The target was an AraC-type arabinose-binding/dimerisation domain-containing protein from Streptococcus.

Target sequence (residues written without a prefix): MLADLLELVRYHDDQIASRSLHQSLGFKQSVVLYAMYQGETISNESSPEGKLLLVLEGRLLVSLTDQTHDVKAGGLISISAHQSYHLEAVTNCKYLQIEMV

Starting antibody Fv (heavy chain H: and light chain L:, each numbered sequentially): VH: QVQLVQSGAEVKKPGASVKVSCKGSGYDLKKSYIHWVRQAPGQRLEWIGEIDPEDGKPKYNQKFKGRVTLTVDISASTAYMELSSLRSEDTAVYYCARKRNRIGILQQLRIWGQGTLVTVSS VL: DVVMTQSPLSLPVTPGEPASISCRSSQSLVYVNGINLLNWYLQKPGQSPQLLIYGASNRASGVPDRFSGSGSGTDFTLKISRVEAEDVGVYYCMQTRHSPPTFGQGTKVEIK

Predicted complex (target, then binder):
Amino acid sequence: MLADLLELVRYHDDQIASRSLHQSLGFKQSVVLYAMYQGETISNESSPEGKLLLVLEGRLLVSLTDQTHDVKAGGLISISAHQSYHLEAVTNCKYLQIEMV
Amino acid sequence: QVQLVQSGAEVKKPGASVKVSCKGSGYDLKKSYIHWVRQAPGQRLEWIGEIDPEDGKPKYNQKFKGRVTLTVDISASTAYMELSSLRSEDTAVYYCARKRNRIGILQQLRIWGQGTLVTVSS
Amino acid sequence: DVVMTQSPLSLPVTPGEPASISCRSSQSLVYVNGINLLNWYLQKPGQSPQLLIYGASNRASGVPDRFSGSGSGTDFTLKISRVEAEDVGVYYCMQTRHSPPTFGQGTKVEIK
């Protein structure tokens, strides 16, 4: 059992921090908790796995092929396998990323 | 600590050129565009242009196209702005500034140099 | 170019009182729903500009929560809930939605 997910990772100036949770949860699938400092970005041209992003705090700008979403705390968005995406932290933002098989 | 440190004040005559340097430290210069902004005495801030340090390709405000040249020396972690055919109206403080990330849309000009006064007088 | 118009241009304030600065653009600054590409900077006397607000309403790191931004489309407001002595300087709005980026005239905030 993991409590206080927001406390498991902290913001660092000009950085993206992450913590892998799959071993603690007993899963093979990737489960990663991210803390993105405001303005940080992540881009992926292609990934073989689909993913779920659950925003835990802050706001995350999620740009997909032809759509862009401002995802707030409590928001859930999916990214299909092999879909390009771009993430930008609108504020300091923490989110959980779960890769699907 | 991310810093941008600019070259010192310059006094130039009309028709001359000036080249202002902007040295970065505390970050990888290739990770961020360098912007140039000026402020004439008592005037609003004015965007001059930007340069992508990774490929050296600049973008200019059309007001300055033909007179301004932006360059970068990656090995020295230094960006340069050169302004030619100086006029008295070019008297201003010139700033370099950077965004946090190359492709971020939301954050503009988080880190600023200290400014370089360029005085153009006969 | 997109014209940015600030009001007032001079704002004398009593310490501890609120302050409000308006910024109007000649074109919409909407990037996507909920996101407007409008920034606020403070230039304190003798200093370089410093970023206060980005995306119309988001405080930059280290900026006190007495600063807030609001607005959408063409009309934007910066508010200081209680002005302190360290808040004196010139406030600029800047649009980055349209090329070239452009700034407002500035609003000089000073203690009376």

All structures and effects described here came from computational prediction and may not reflect real binding.

The first step changed A to F at position L:60, and there was reason to expect stronger binding. This CDR-L2 residue only grazed Q38 before and after, so its own contacts did not explain the gain. Elsewhere, H:R110 gained a salt bridge with D14, while H:R100 stopped packing against Y37 and H:N101 against E40. The variant became the parent for the next step.

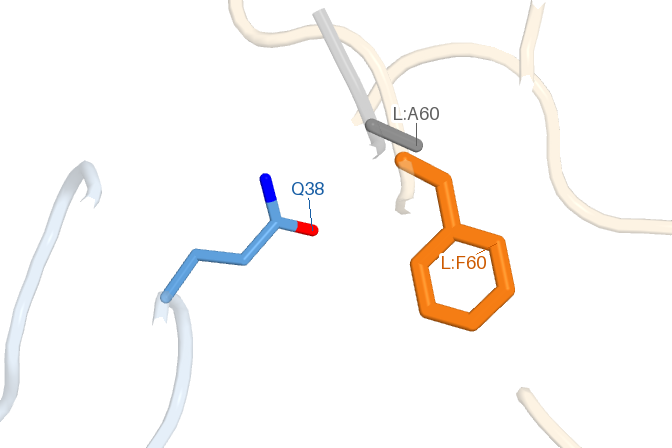
A to F at position L:60 beside Q38, with the old side chain in gray, the new one in orange and target residues in blue. Dashes in these pictures mark polar contacts in a single prediction; the text goes by what most predictions agree on, which may be fewer bonds.

With I to L at position H:103, the predicted affinity rose. In CDR-H3, the isoleucine had rested against T41, S43 and H86. Leucine kept only H86 but added a backbone hydrogen bond to it, perhaps because removing the beta branch let the main chain settle against the target strand. The mutation was kept.

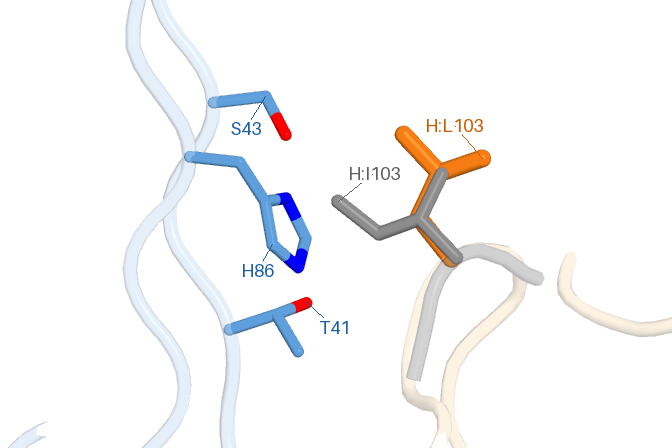
I to L at position H:103, with T41, S43 and H86.

The variant with R to Y at position H:100 was compared with the parent, and its predicted binding was worse. Arginine had lain against D14, hydrogen bonded to its backbone and formed a salt bridge with E40. Tyrosine hydrogen bonded to both acids and packed against them and G39, but offered no positive charge, which probably mattered here. H:Q107 also lost its bond to Q38. The parent stayed.

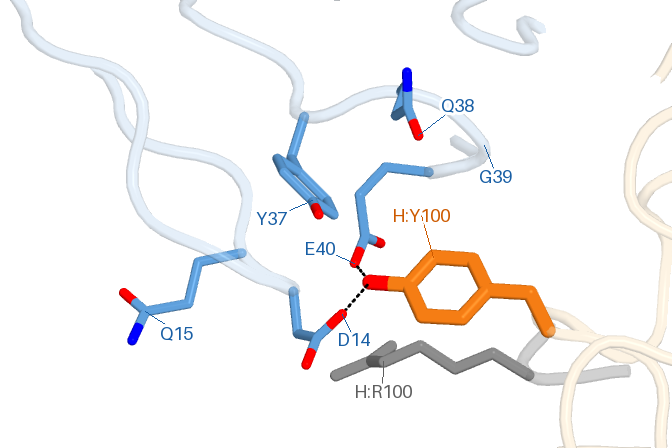
R to Y at position H:100, with D14, G39 and E40.

For the variant combining V to Q at position L:32 and S to L at position L:61, modelled binding deteriorated sharply. Glutamine added hydrogen bonds to T68, where valine had only packed. Leucine gave up the serine's hydrogen bond to Y37 and gained packing against Q38. Although new bonds appeared elsewhere, the backbone bonds from H:L103 to H86 and L:G34 to R59 disappeared. Neither mutation could be blamed alone, and both were dropped.

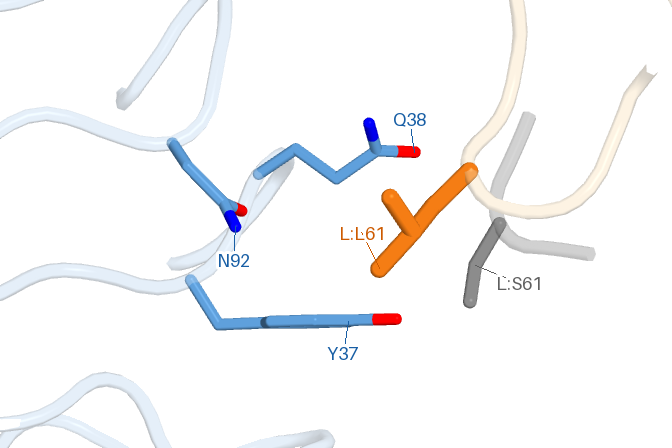
S to L at position L:61, with Y37, Q38 and N92.

The complex bearing L to R at position H:103 was predicted to be about as tight as the parent's. Arginine preserved the packing and backbone bond at H86 and added a hydrogen bond to S43, while H:Q107 came away from G39. The gain and loss may have cancelled, and the parent kept its leucine.

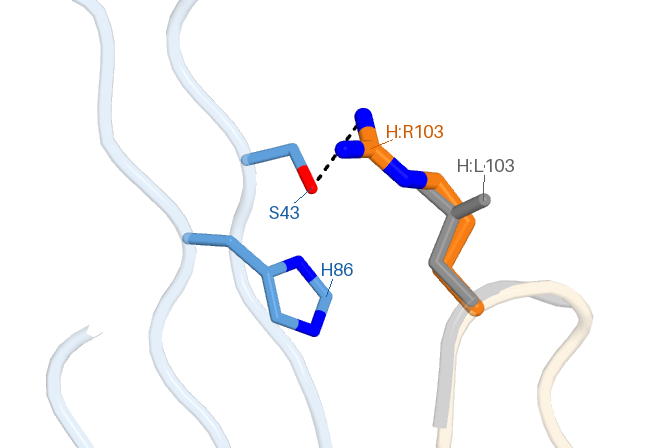
L to R at position H:103, with S43 and H86.

There was reason to expect that Q to Y at position H:107 made binding much weaker. Glutamine had hydrogen bonded to Q38 and fitted against G39. The tyrosine variant could not be placed reliably, so its contacts were unknown, though a bulky ring might fit poorly so near the target backbone. The mutation was discarded.

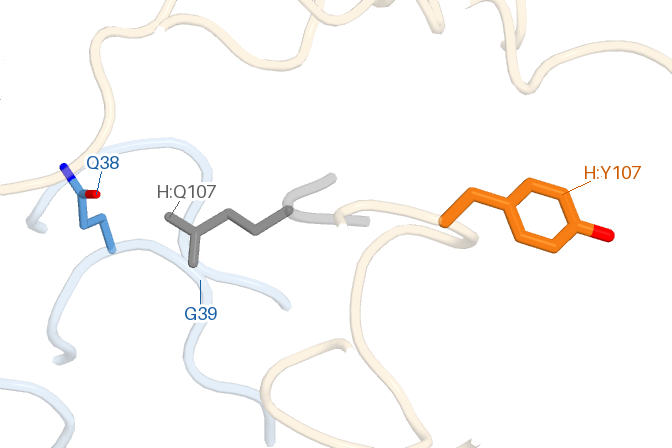
Q to Y at position H:107, overlaid on the parent's pose beside Q38 and G39.

With G to S at position H:104 and V to I at position L:32, the computed affinity fell steeply. Glycine had only brushed T41 and E88, whereas serine hydrogen bonded to E88. Isoleucine extended the valine's contact with T68 to H69 and D70. However, H:I105 lost its packing against L61 and H:Q107 its bond to Q38, suggesting that added bulk at one or both sites displaced CDR-H3. Neither mutation was kept.

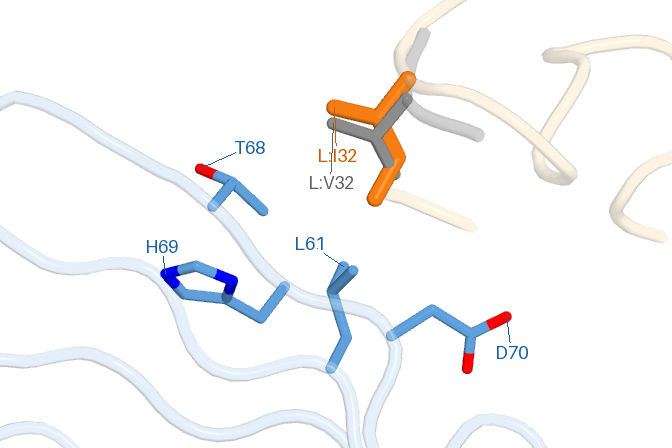
V to I at position L:32, with T68, H69 and D70.

A variant pairing L to R at position H:103 with N to V at position L:33 was set against the parent, and its predicted binding was better. Arginine made the same contacts with H86 as leucine, and valine, like asparagine, only skimmed D70. Since arginine alone had been neutral, the gain presumably came from the valine or the combination, but the contacts did not show how. This became the new parent.

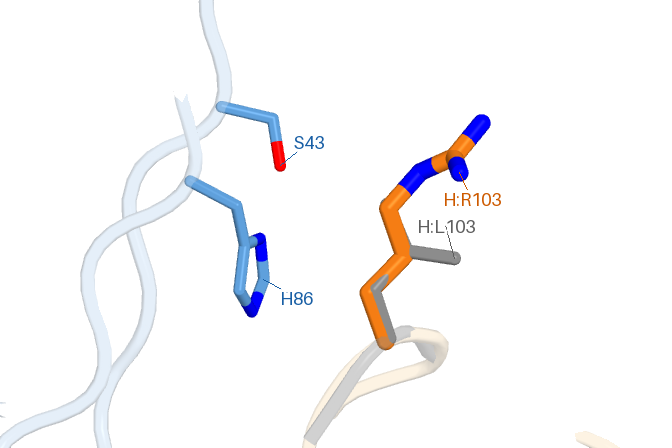
L to R at position H:103 in the double variant, with S43 and H86.

For V to A at position L:33, binding was expected to deteriorate greatly. Alanine settled against T68 and H69, where valine had merely approached D70. Its CDR-L1 neighbours suffered: L:G34 lost its backbone bond to R59, and L:I35 left D70. H:Q107 also parted from G39. Valine may therefore have supported the loop's shape, and it was retained.

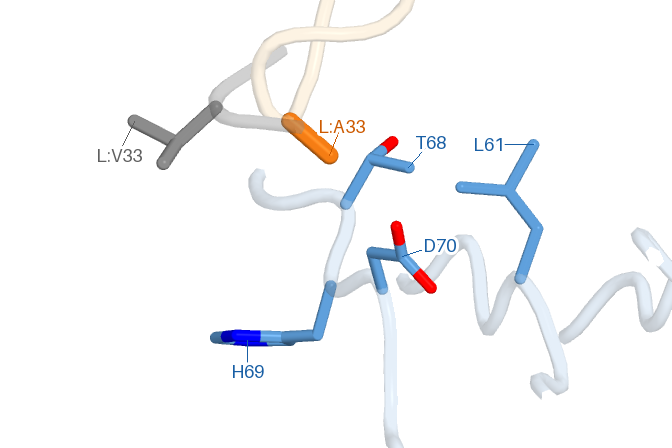
V to A at position L:33, with T68, H69 and D70.

The complex bearing Y to H at position L:54 was predicted to be far looser than the parent's. This framework tyrosine had leaned on Q38 and hydrogen bonded to the backbone of V90. Histidine replaced both contacts with a hydrogen bond to Q38, probably being too short to span the two residues. Tyrosine stayed.

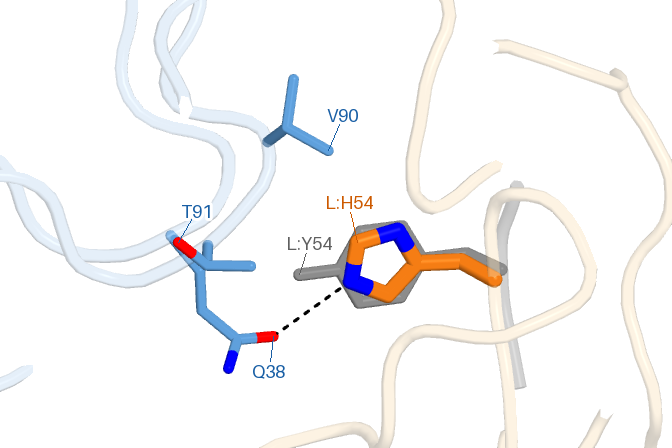
Y to H at position L:54, with Q38, V90 and T91.

The next step combined R to K at position H:110 with I to M at position L:35, and there was reason to expect weaker binding. Lysine kept the salt bridge with D14, and methionine added L61 to the isoleucine's contacts with D70 and V90. H:R103 gained contact with S43, but L:G34 lost its backbone bond to R59. That loss may have contributed, though the two mutations could not be separated. Both were set aside.

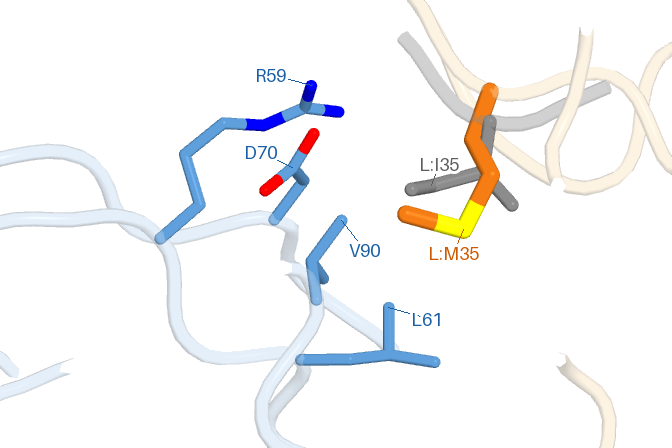
I to M at position L:35, with R59, L61, D70 and V90.

With R to G at position H:100 and R to N at position H:103, the modelled affinity fell. Glycine made no stable contact in place of the arginine's hold on D14 and E40, while asparagine preserved the interactions with H86. That made H:100 the likelier cause, although neither mutation was tested alone. The parent was unchanged.

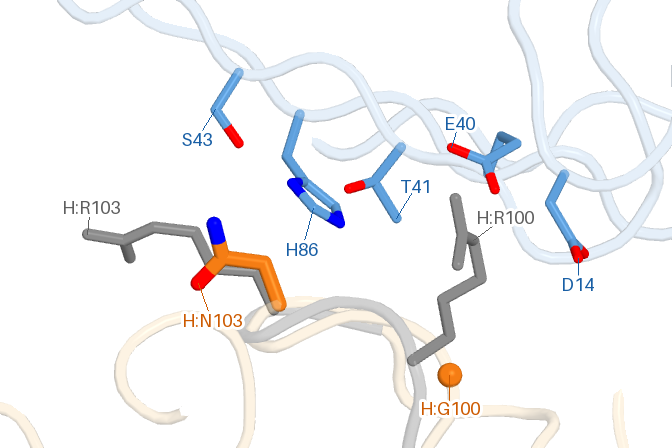
R to G at position H:100 and R to N at position H:103, with D14, E40 and H86.

The variant with I to T at position H:105 was weighed against the parent, and its computed binding was worse. Threonine kept the backbone bond to E88 and added another hydrogen bond there, but lost the isoleucine's packing against the target's L61. A polar contact apparently did not repay the hydrophobic one, and isoleucine remained.

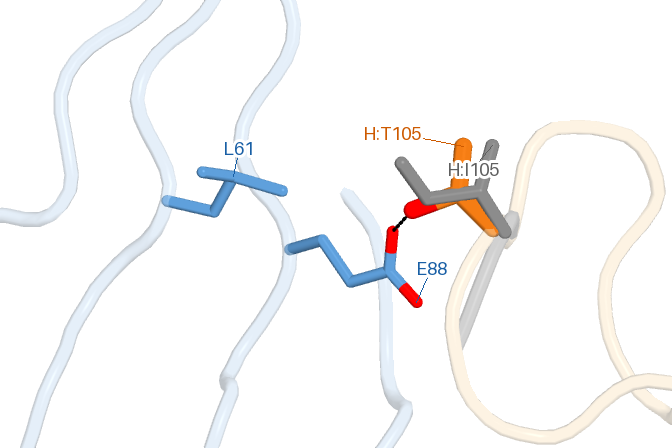
I to T at position H:105, with L61 and E88.

For N to H at position L:58, binding was predicted to deteriorate. Asparagine had only lightly touched R59, V90 and T91, whereas histidine hydrogen bonded to R59 and rested against V90. These added contacts did not explain the decline. The mutation was not carried forward.

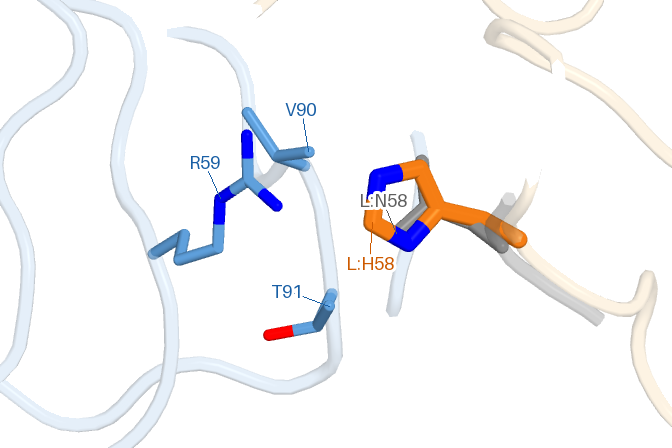
N to H at position L:58, with R59, V90 and T91.

The complex bearing G to K at position H:104 was expected to be much looser than the parent's. Glycine had sat near T41 and E88, while lysine pressed against G39. H:N101 lost its bond to the G39 backbone, and H:Q107 lost both Q38 and G39. The long side chain seemed to crowd out its neighbours, and glycine was kept.

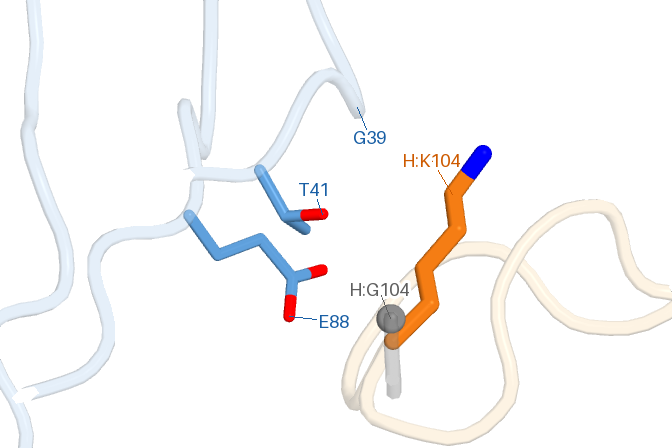
G to K at position H:104, with G39, T41 and E88.

The best design came from the eighth step and carried A to F at position L:60, N to V at position L:33 and I to R, by way of leucine, at position H:103. It was predicted to bind far better than the start, with moderate confidence in the modelled interface.

Its sequence was: VH: QVQLVQSGAEVKKPGASVKVSCKGSGYDLKKSYIHWVRQAPGQRLEWIGEIDPEDGKPKYNQKFKGRVTLTVDISASTAYMELSSLRSEDTAVYYCARKRNRRGILQQLRIWGQGTLVTVSS VL: DVVMTQSPLSLPVTPGEPASISCRSSQSLVYVVGINLLNWYLQKPGQSPQLLIYGASNRFSGVPDRFSGSGSGTDFTLKISRVEAEDVGVYYCMQTRHSPPTFGQGTKVEIK

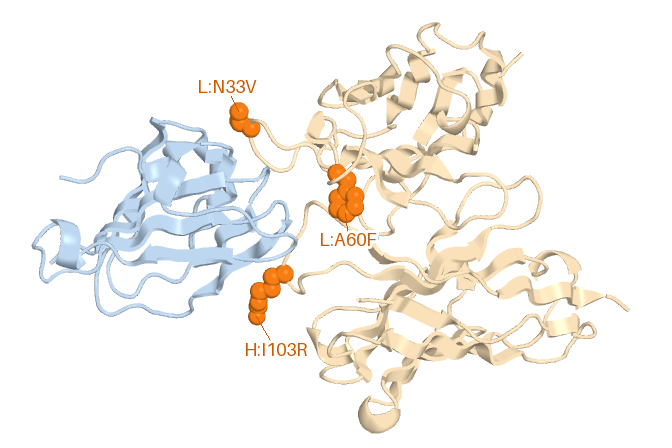
The final complex, with the target in pale blue, the binder in pale orange and side chains that differ from the start as orange spheres.

Overall, the predictions favored a CDR-H3 that met the target's strands through its backbone, with H:103 bonded to H86 and both H:I105 and H:L106 to E88. Leucine and arginine served about equally at H:103, while H:104 did best as glycine and H:105 as a hydrophobic residue reaching L61. They also favored arginines at H:100 and H:110 facing the acidic D14 and E40, and glutamine at H:107 against Q38 and G39.

In the light chain, the preferred arrangement had tyrosine at L:54 spanning Q38 and V90, serine at L:61 bonded to Y37, and compact hydrophobic residues at L:32 and L:35, although these last three positions and H:110 were varied only in pairs. Phenylalanine at L:60 and valine at L:33 were favored despite little direct contact. The predictions argued against removing the charge at H:100, enlarging H:104 or H:107, or shrinking L:33 or L:54. New contacts generally did not pay when they came at the expense of H:Q107 or the backbone bond from L:G34 to R59.